A binder for this site has to cover a long, greasy stretch of helical surface while accommodating the charged and polar side chains that interrupt it. The target is a DUF2508 domain-containing protein from Clostridium cadaveris, and the starting design is an 83-residue minibinder that meets it with two helices and the loop between them.

Target sequence: MDKEEFQKKDKNLDKLLKTIDKKEDEFWENYLDEDAMPNDLLDEAKHIIILQKHVIRNLLVKIKILEEKI

Starting binder: MVVDEIDREMRRVERQVDPVVEAFERRRDPAEPGGEPTPGPDDTKPTKREFKMFFEVWRHSMIRLAKSLIRARRKRRRRRRRA

Here is the predicted structure of the unmutated complex.
């Protein structure tokens, strides 16, 4: 694996984390909305989890690359 | 292979989360006609605490891996300096 691929994944991680923070803030605003439907809130929560899974996979890839001695 | 190891760790994290996801999916369909209402502020709406627990399982795993990444980067920088 080369350095360009590693650096590209690092920028993607930062974007994912910011997106998760934004989505969590929006989720809590919708939670307080009296018109919000419980099933819609559950769907929003599941989408946030999908983003969190992407972060975890990204972190694992980065750790394995560094451990294999570039 | 590195891909196989990553998939194994993803499955490990998923096993910690799956019971929580199942509990939330049971809440999707509120009490049936003739059934008792589900406890909670709005019968079917999970509480703020329950949603926080839902997010915390995954957040804990992200923080643990971020710490491991920081350690791995520091180890690599130290090798560069000492060479």
């Amino acid at each position: 694996m080369d350095k360009e691929e590693f650096q590209k994944k690092d920028k993607n991680l930062d974007k994912l984390l910011k997106t998760i923070d934004k989505k969590e803030d929006e989720f809590w605003e919708n939670y307080l909305d009296e018109d919000a439907m419980p099933n819609d809130l559950l769907d929003e929560a599941k989408h946030i989890i999908i983003l969190q899974k992407h972060v975890i996979r990204n972190l694992l890839v980065k750790i394995k690359i560094l451990e294999e001695k570039i | 292979m590195v891909v196989d190891e990553i998939d194994r760790e993803m499955r490990r994290v998923e096993r910690q989360v799956d019971p929580v996801v199942e509990a939330f999916e049971r809440r999707r369909d509120p009490a049936e006609p003739g059934g008792e209402p589900t406890p909670g502020p709005d019968d079917t709406k999970p509480t703020k605490r329950e949603f926080k627990m839902f997010f915390e399982v995954w957040r804990h795993s992200m923080i643990r891996l971020a710490k491991s990444l920081i350690r791995a980067r520091r180890k690599r920088r130290r090798r560069r300096r000492r060479a």

All structures and binding effects described here are computed, not measured.

## Position 72

What does A72V do in the binder's second helix? It is predicted to be harmless, with no clear benefit. Alanine rests against target L66, and valine also reaches E67, while binder R76 picks up contact with target L66. These additions appear to count for little, and alanine stays.

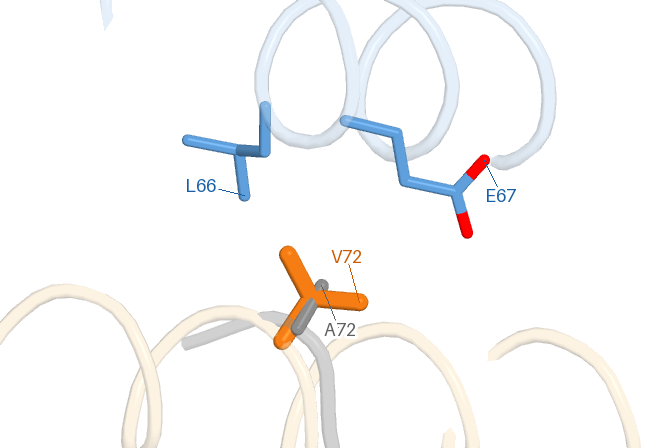
A72V is shown beside target L66 and E67, with the old side chain gray, the new one orange and target residues blue. Throughout, dashed lines are the polar contacts of just the one model drawn; only those that persist from model to model count as bonds in the text.

## Position 2

How does V2I fare at the start of the first helix? The prediction is essentially unchanged. Isoleucine keeps valine's contact with target K64 and extends to E68, and binder R76 meets target K69. These charged partners probably offer little nonpolar surface to bury. The mutation is not kept.

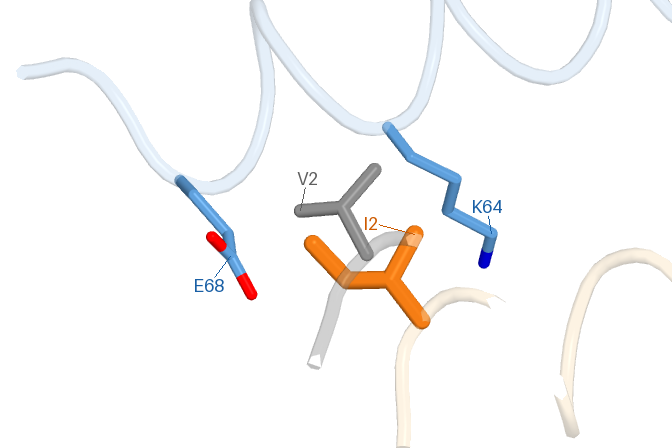
V2I lies next to target K64 and E68.

## Position 54

What happens when F54R puts a charge in the second helix? The mutation is predicted to be harmful. Phenylalanine covers target A45 and I49, whereas the mutant cannot be placed reliably on the target. A likely reason is that this nonpolar patch gives arginine nothing to compensate for the water it would shed.

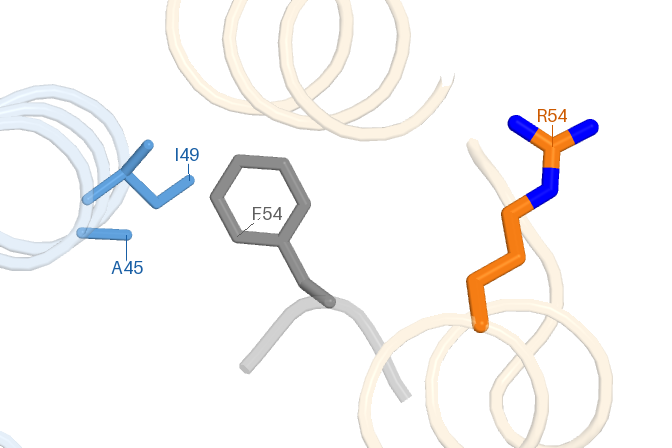
F54R is laid onto the earlier design's pose, near target A45 and I49.

## Position 80

Does R80Y, near the binder's C-terminus, make a difference? It is predicted to be harmless but no improvement, and is left behind. Neither side chain holds a steady contact with the target. Elsewhere, binder R76 settles against target L66, and binder E5 loses its packing against target K64.

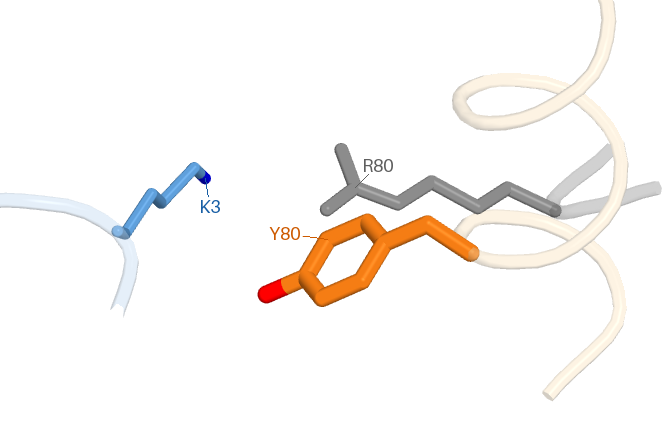
R80Y is shown with target K3.

## Positions 6, 45, 55 and 65

What comes of I6L+K45L+F55V+L65M? Together they are predicted to be harmful, so the starting design stands. In that design, binder I6 meets target R57, L60 and V61, and binder K45 hydrogen-bonds to the backbone of target Y31. Binder F55 sits among target F27, W28, A45 and I48, and binder L65 among target I56, L59, L60 and I63.

The mutant has no dependable bound arrangement. Losing the lysine's hydrogen bond or the phenylalanine's bulk could matter, but no single mutation can be blamed.

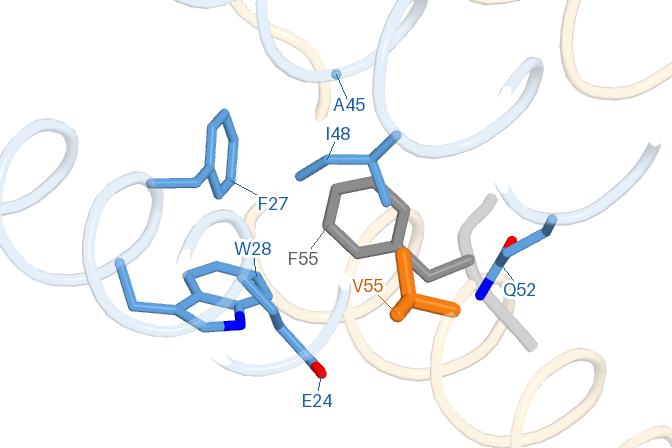
F55V is shown among target E24, F27, W28, A45, I48 and Q52.

## Position 58

What does W58Q change in the middle of the interface? This mutation is predicted to be helpful and joins the best design so far. Tryptophan lies against target I49, Q52, K53 and I56. Glutamine keeps all but K53 and adds a hydrogen bond to the backbone of I49.

Binder V13, E25 and R76 gain packing against target I56, K46 and L66 respectively, while binder E5 and E14 lose theirs. The slimmer amide may satisfy a polar group while letting the helices sit closer.

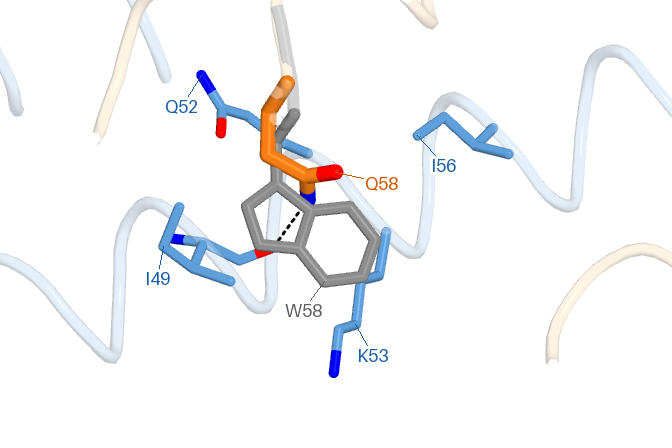
W58Q faces target I49, Q52, K53 and I56.

## Position 72 with leucine

How does A72L fare on this new background? Leucine is predicted to be helpful, and it is carried forward. Where alanine meets only target L66, leucine spans I63, L66, E67 and I70. Binder K75 and R79 also close onto target I70, and binder F55 gains a backbone hydrogen bond to target Q52. Reach seems to matter, since the shorter valine tried earlier does not engage either isoleucine.

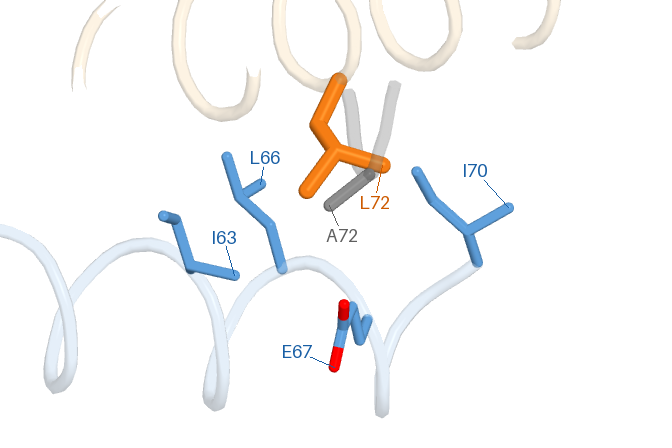
A72L is shown against target I63, L66, E67 and I70.

## Position 72 with asparagine

What if L72N puts a polar group of similar size there? A harmful effect is predicted, and leucine stays. Asparagine retains target L66 but gives up I63, E67 and I70, and binder K75 also leaves target I70. This suggests that the patch rewards nonpolar character as well as reach.

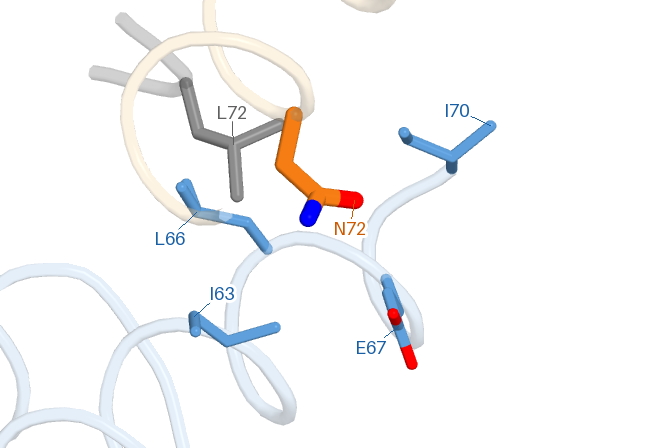
L72N appears with target I63, L66, E67 and I70.

## Positions 10, 14, 51 and 67

How does the design respond to M10Q+E14Q+F51Y+K67M? The set is predicted to be harmful and is dropped. Binder M10 nestles among target K53, I56, R57 and L60, but glutamine only grazes I56 and L60. Tyrosine at binder position 51 keeps target F27, W28, Y31 and A45 but loses L42. Positions 14 and 67 have little or no contact either way, so M10Q and F51Y are the likelier causes, though neither is tested alone.

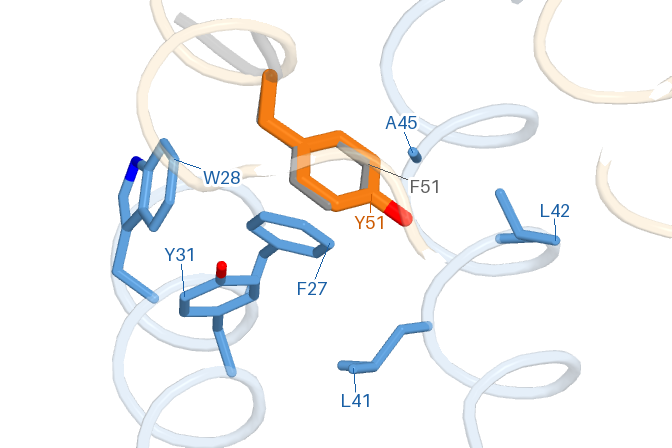
F51Y sits among target F27, W28, Y31, L41, L42 and A45.

## Position 55

What does the larger ring of F55W bring? It is predicted to be harmful, so phenylalanine remains. Tryptophan still touches target F27, W28, A45 and I48, but the backbone hydrogen bond to target Q52 gives way to simple packing. The extra bulk may shift the helix in a space that phenylalanine already fills.

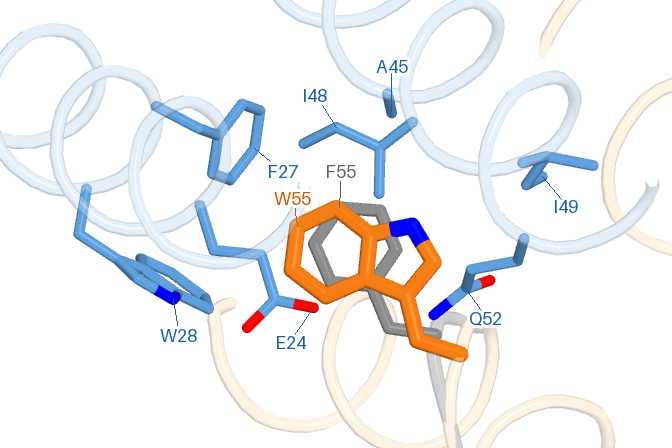
F55W is shown with target F27, W28, A45, I48, Q52 and their neighbours.

## Position 73

What follows from reversing a charge with R73E? The reversal is predicted to be harmful and is not adopted here. Arginine forms a salt bridge with target D10, whereas glutamate leans on target L66. The bridge between binder D18 and target K53 also disappears. The lost ion pairs plausibly outweigh the gains, which include a hydrogen bond from binder R79 to the backbone of target I70.

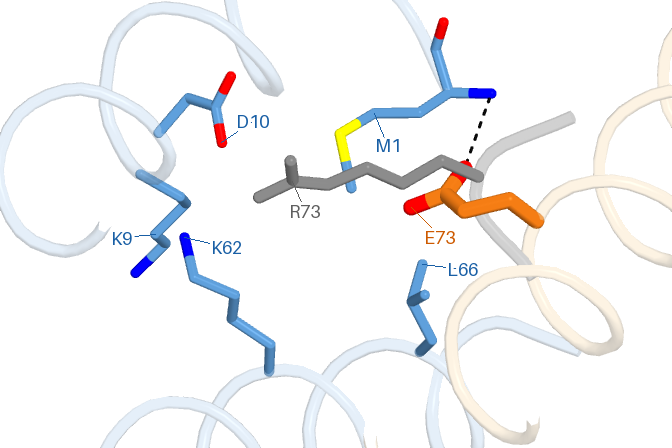
R73E is shown with target M1, K9, D10, K62 and L66.

## Position 62

How does M62H play out midway along the second helix? It is predicted to be very harmful, and methionine is retained. Methionine fits against target Q52, V55 and I56, while the mutant yields no trustworthy placement. A rigid, polar ring is probably a poor substitute for a flexible, nonpolar chain here.

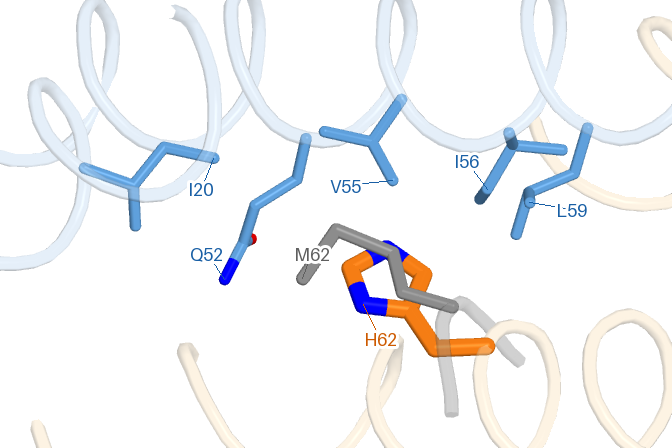
M62H is shown near target I20, Q52, V55, I56 and L59.

## Position 9

What is the effect of E9W in the first helix? The predicted effect is harmful, and glutamate stays. Both side chains touch target L60 alone, so the large ring finds no new partner. The contacts do not explain the decline.

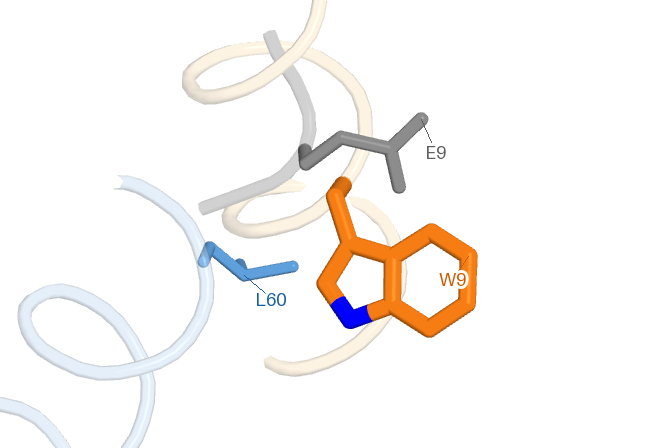
E9W lies beside target L60.

## Position 2 revisited

How does V2I behave with W58Q and A72L in place? Once more it is predicted to be harmless, without enough benefit to be kept. Valine now only brushes target K64 and E68. Isoleucine makes firmer contact with E68, which seems to matter little at this edge of the interface.

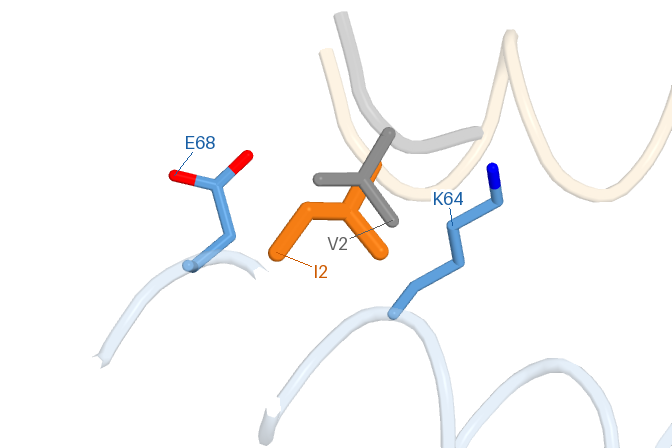
V2I is shown with target K64 and E68.

## Position 24

What does the added hydroxyl of F24Y do? It is predicted to be very harmful, and the mutant is set aside. Tyrosine keeps target L42 and adds P38, so the local contacts do not account for the drop. Farther along the helix, however, binder M10 loses target R57 and L60, and binder V13 loses target I56. Accommodating the hydroxyl may displace the first helix.

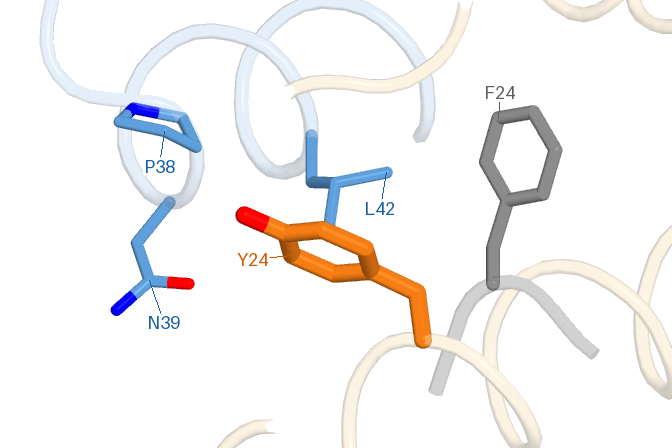
F24Y is shown near target P38, N39 and L42, with the old binder laid onto the new pose.

## Positions 25, 32, 73 and 76

What happens when E25Q+E32T+R73Q+R76D redistributes charge? The combination is predicted to be harmful, and none of it is kept. Binder D76 replaces a like-charge encounter with a salt bridge to target K69. However, the bridges from binder E25 to target K46 and binder R73 to target D10 vanish, as does the hydrogen bond from binder E32 to target N39. Binder D7 also loses its bridge to target R57. The combined losses probably outweigh the new pair.

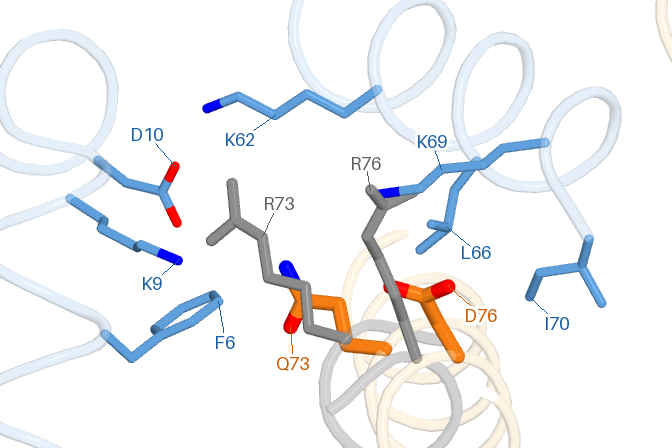
R76D and R73Q are shown with target F6, D10, L66, K69, I70 and nearby residues.

## Position 65

What does L65G do to the second helix's face? A very harmful effect is predicted, so leucine is kept. It covers target I56, L59, L60 and I63, and without it no convincing complex emerges. Glycine likely leaves that surface bare and may also loosen the binder's helix.

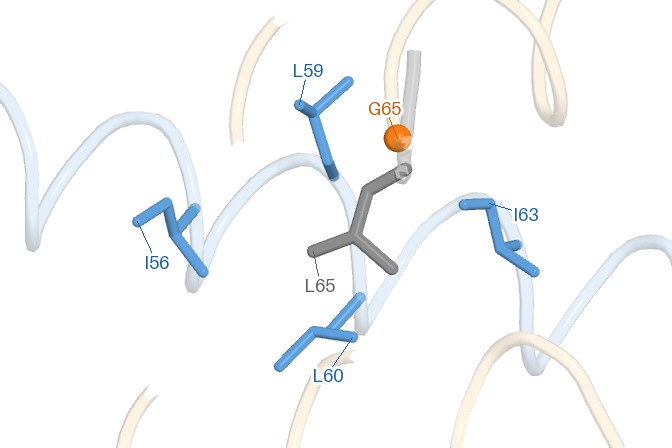
L65G faces target I56, L59, L60 and I63.

## Positions 21, 24, 54 and 73

What comes of V21F+F24M+F54L+R73E? The combination is predicted to be very helpful and becomes the best design so far. Binder V21 hardly reaches target I49, but phenylalanine spreads across L42, K46 and I49. Binder M24 keeps target L42, and binder L54 keeps target I49 while releasing A45. Binder V17, R28 and F51 gain contact with target I49, P38 and L41 respectively.

Salt bridges to target D10, D43 and K46 are lost, so better nonpolar packing seems to more than repay them. The slimmer residues at binder positions 24 and 54 may make room for the new ring, but credit cannot be assigned separately. R73E, predicted to be harmful alone, may simply be carried along.

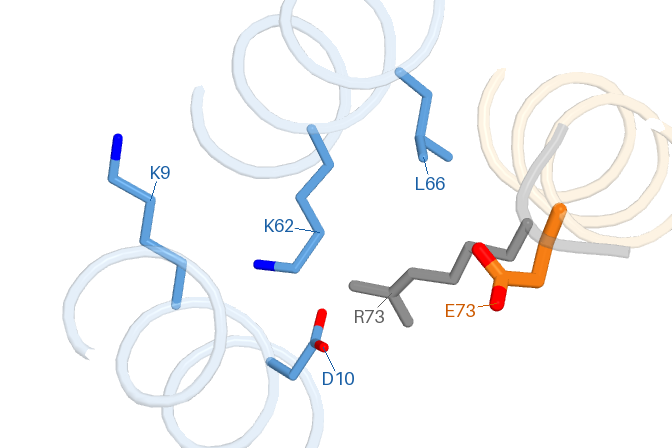
R73E is shown with target K9, D10, K62 and L66.

## The resulting design

The best design overall carries V21F+F24M+F54L+W58Q+A72L+R73E and is predicted to be far better than the start.

Final binder: MVVDEIDREMRRVERQVDPVFEAMERRRDPAEPGGEPTPGPDDTKPTKREFKMLFEVQRHSMIRLAKSLIRLERKRRRRRRRA

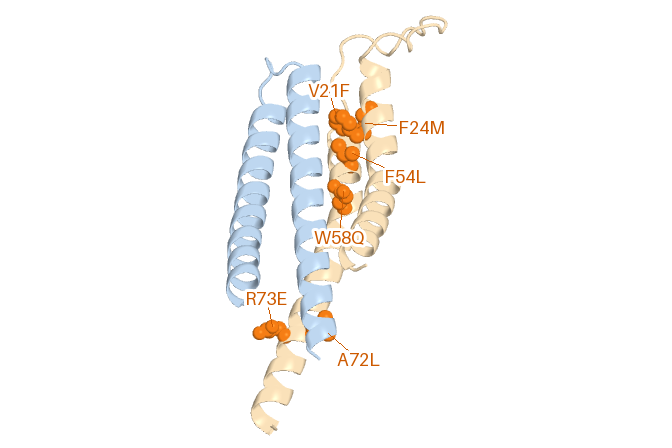
The whole final complex shows the target in pale blue and the binder in pale orange, with side chains that differ from the start as orange spheres.

What does this target want from a binder? The predictions favor continuous nonpolar cover along its helices. Binder F51 and F55 meet the aromatic patch around target F27 and W28, while binder M10, M62 and L65 surround target I56. A leucine at binder position 72 extends the cover to target I70, and binder F21, M24 and L54 are favored as a group over target L42 and I49. At binder position 58, a hydrogen-bonding glutamine is preferred to tryptophan.

The predictions argue most strongly against glycine at binder position 65, histidine at 62 and tyrosine at 24. They also disfavor arginine at 54, asparagine at 72, tryptophan at 9 or 55, and giving up salt bridges without a substantial gain in packing. The mutations tried near the binder's tips, at positions 2 and 80, make little predicted difference.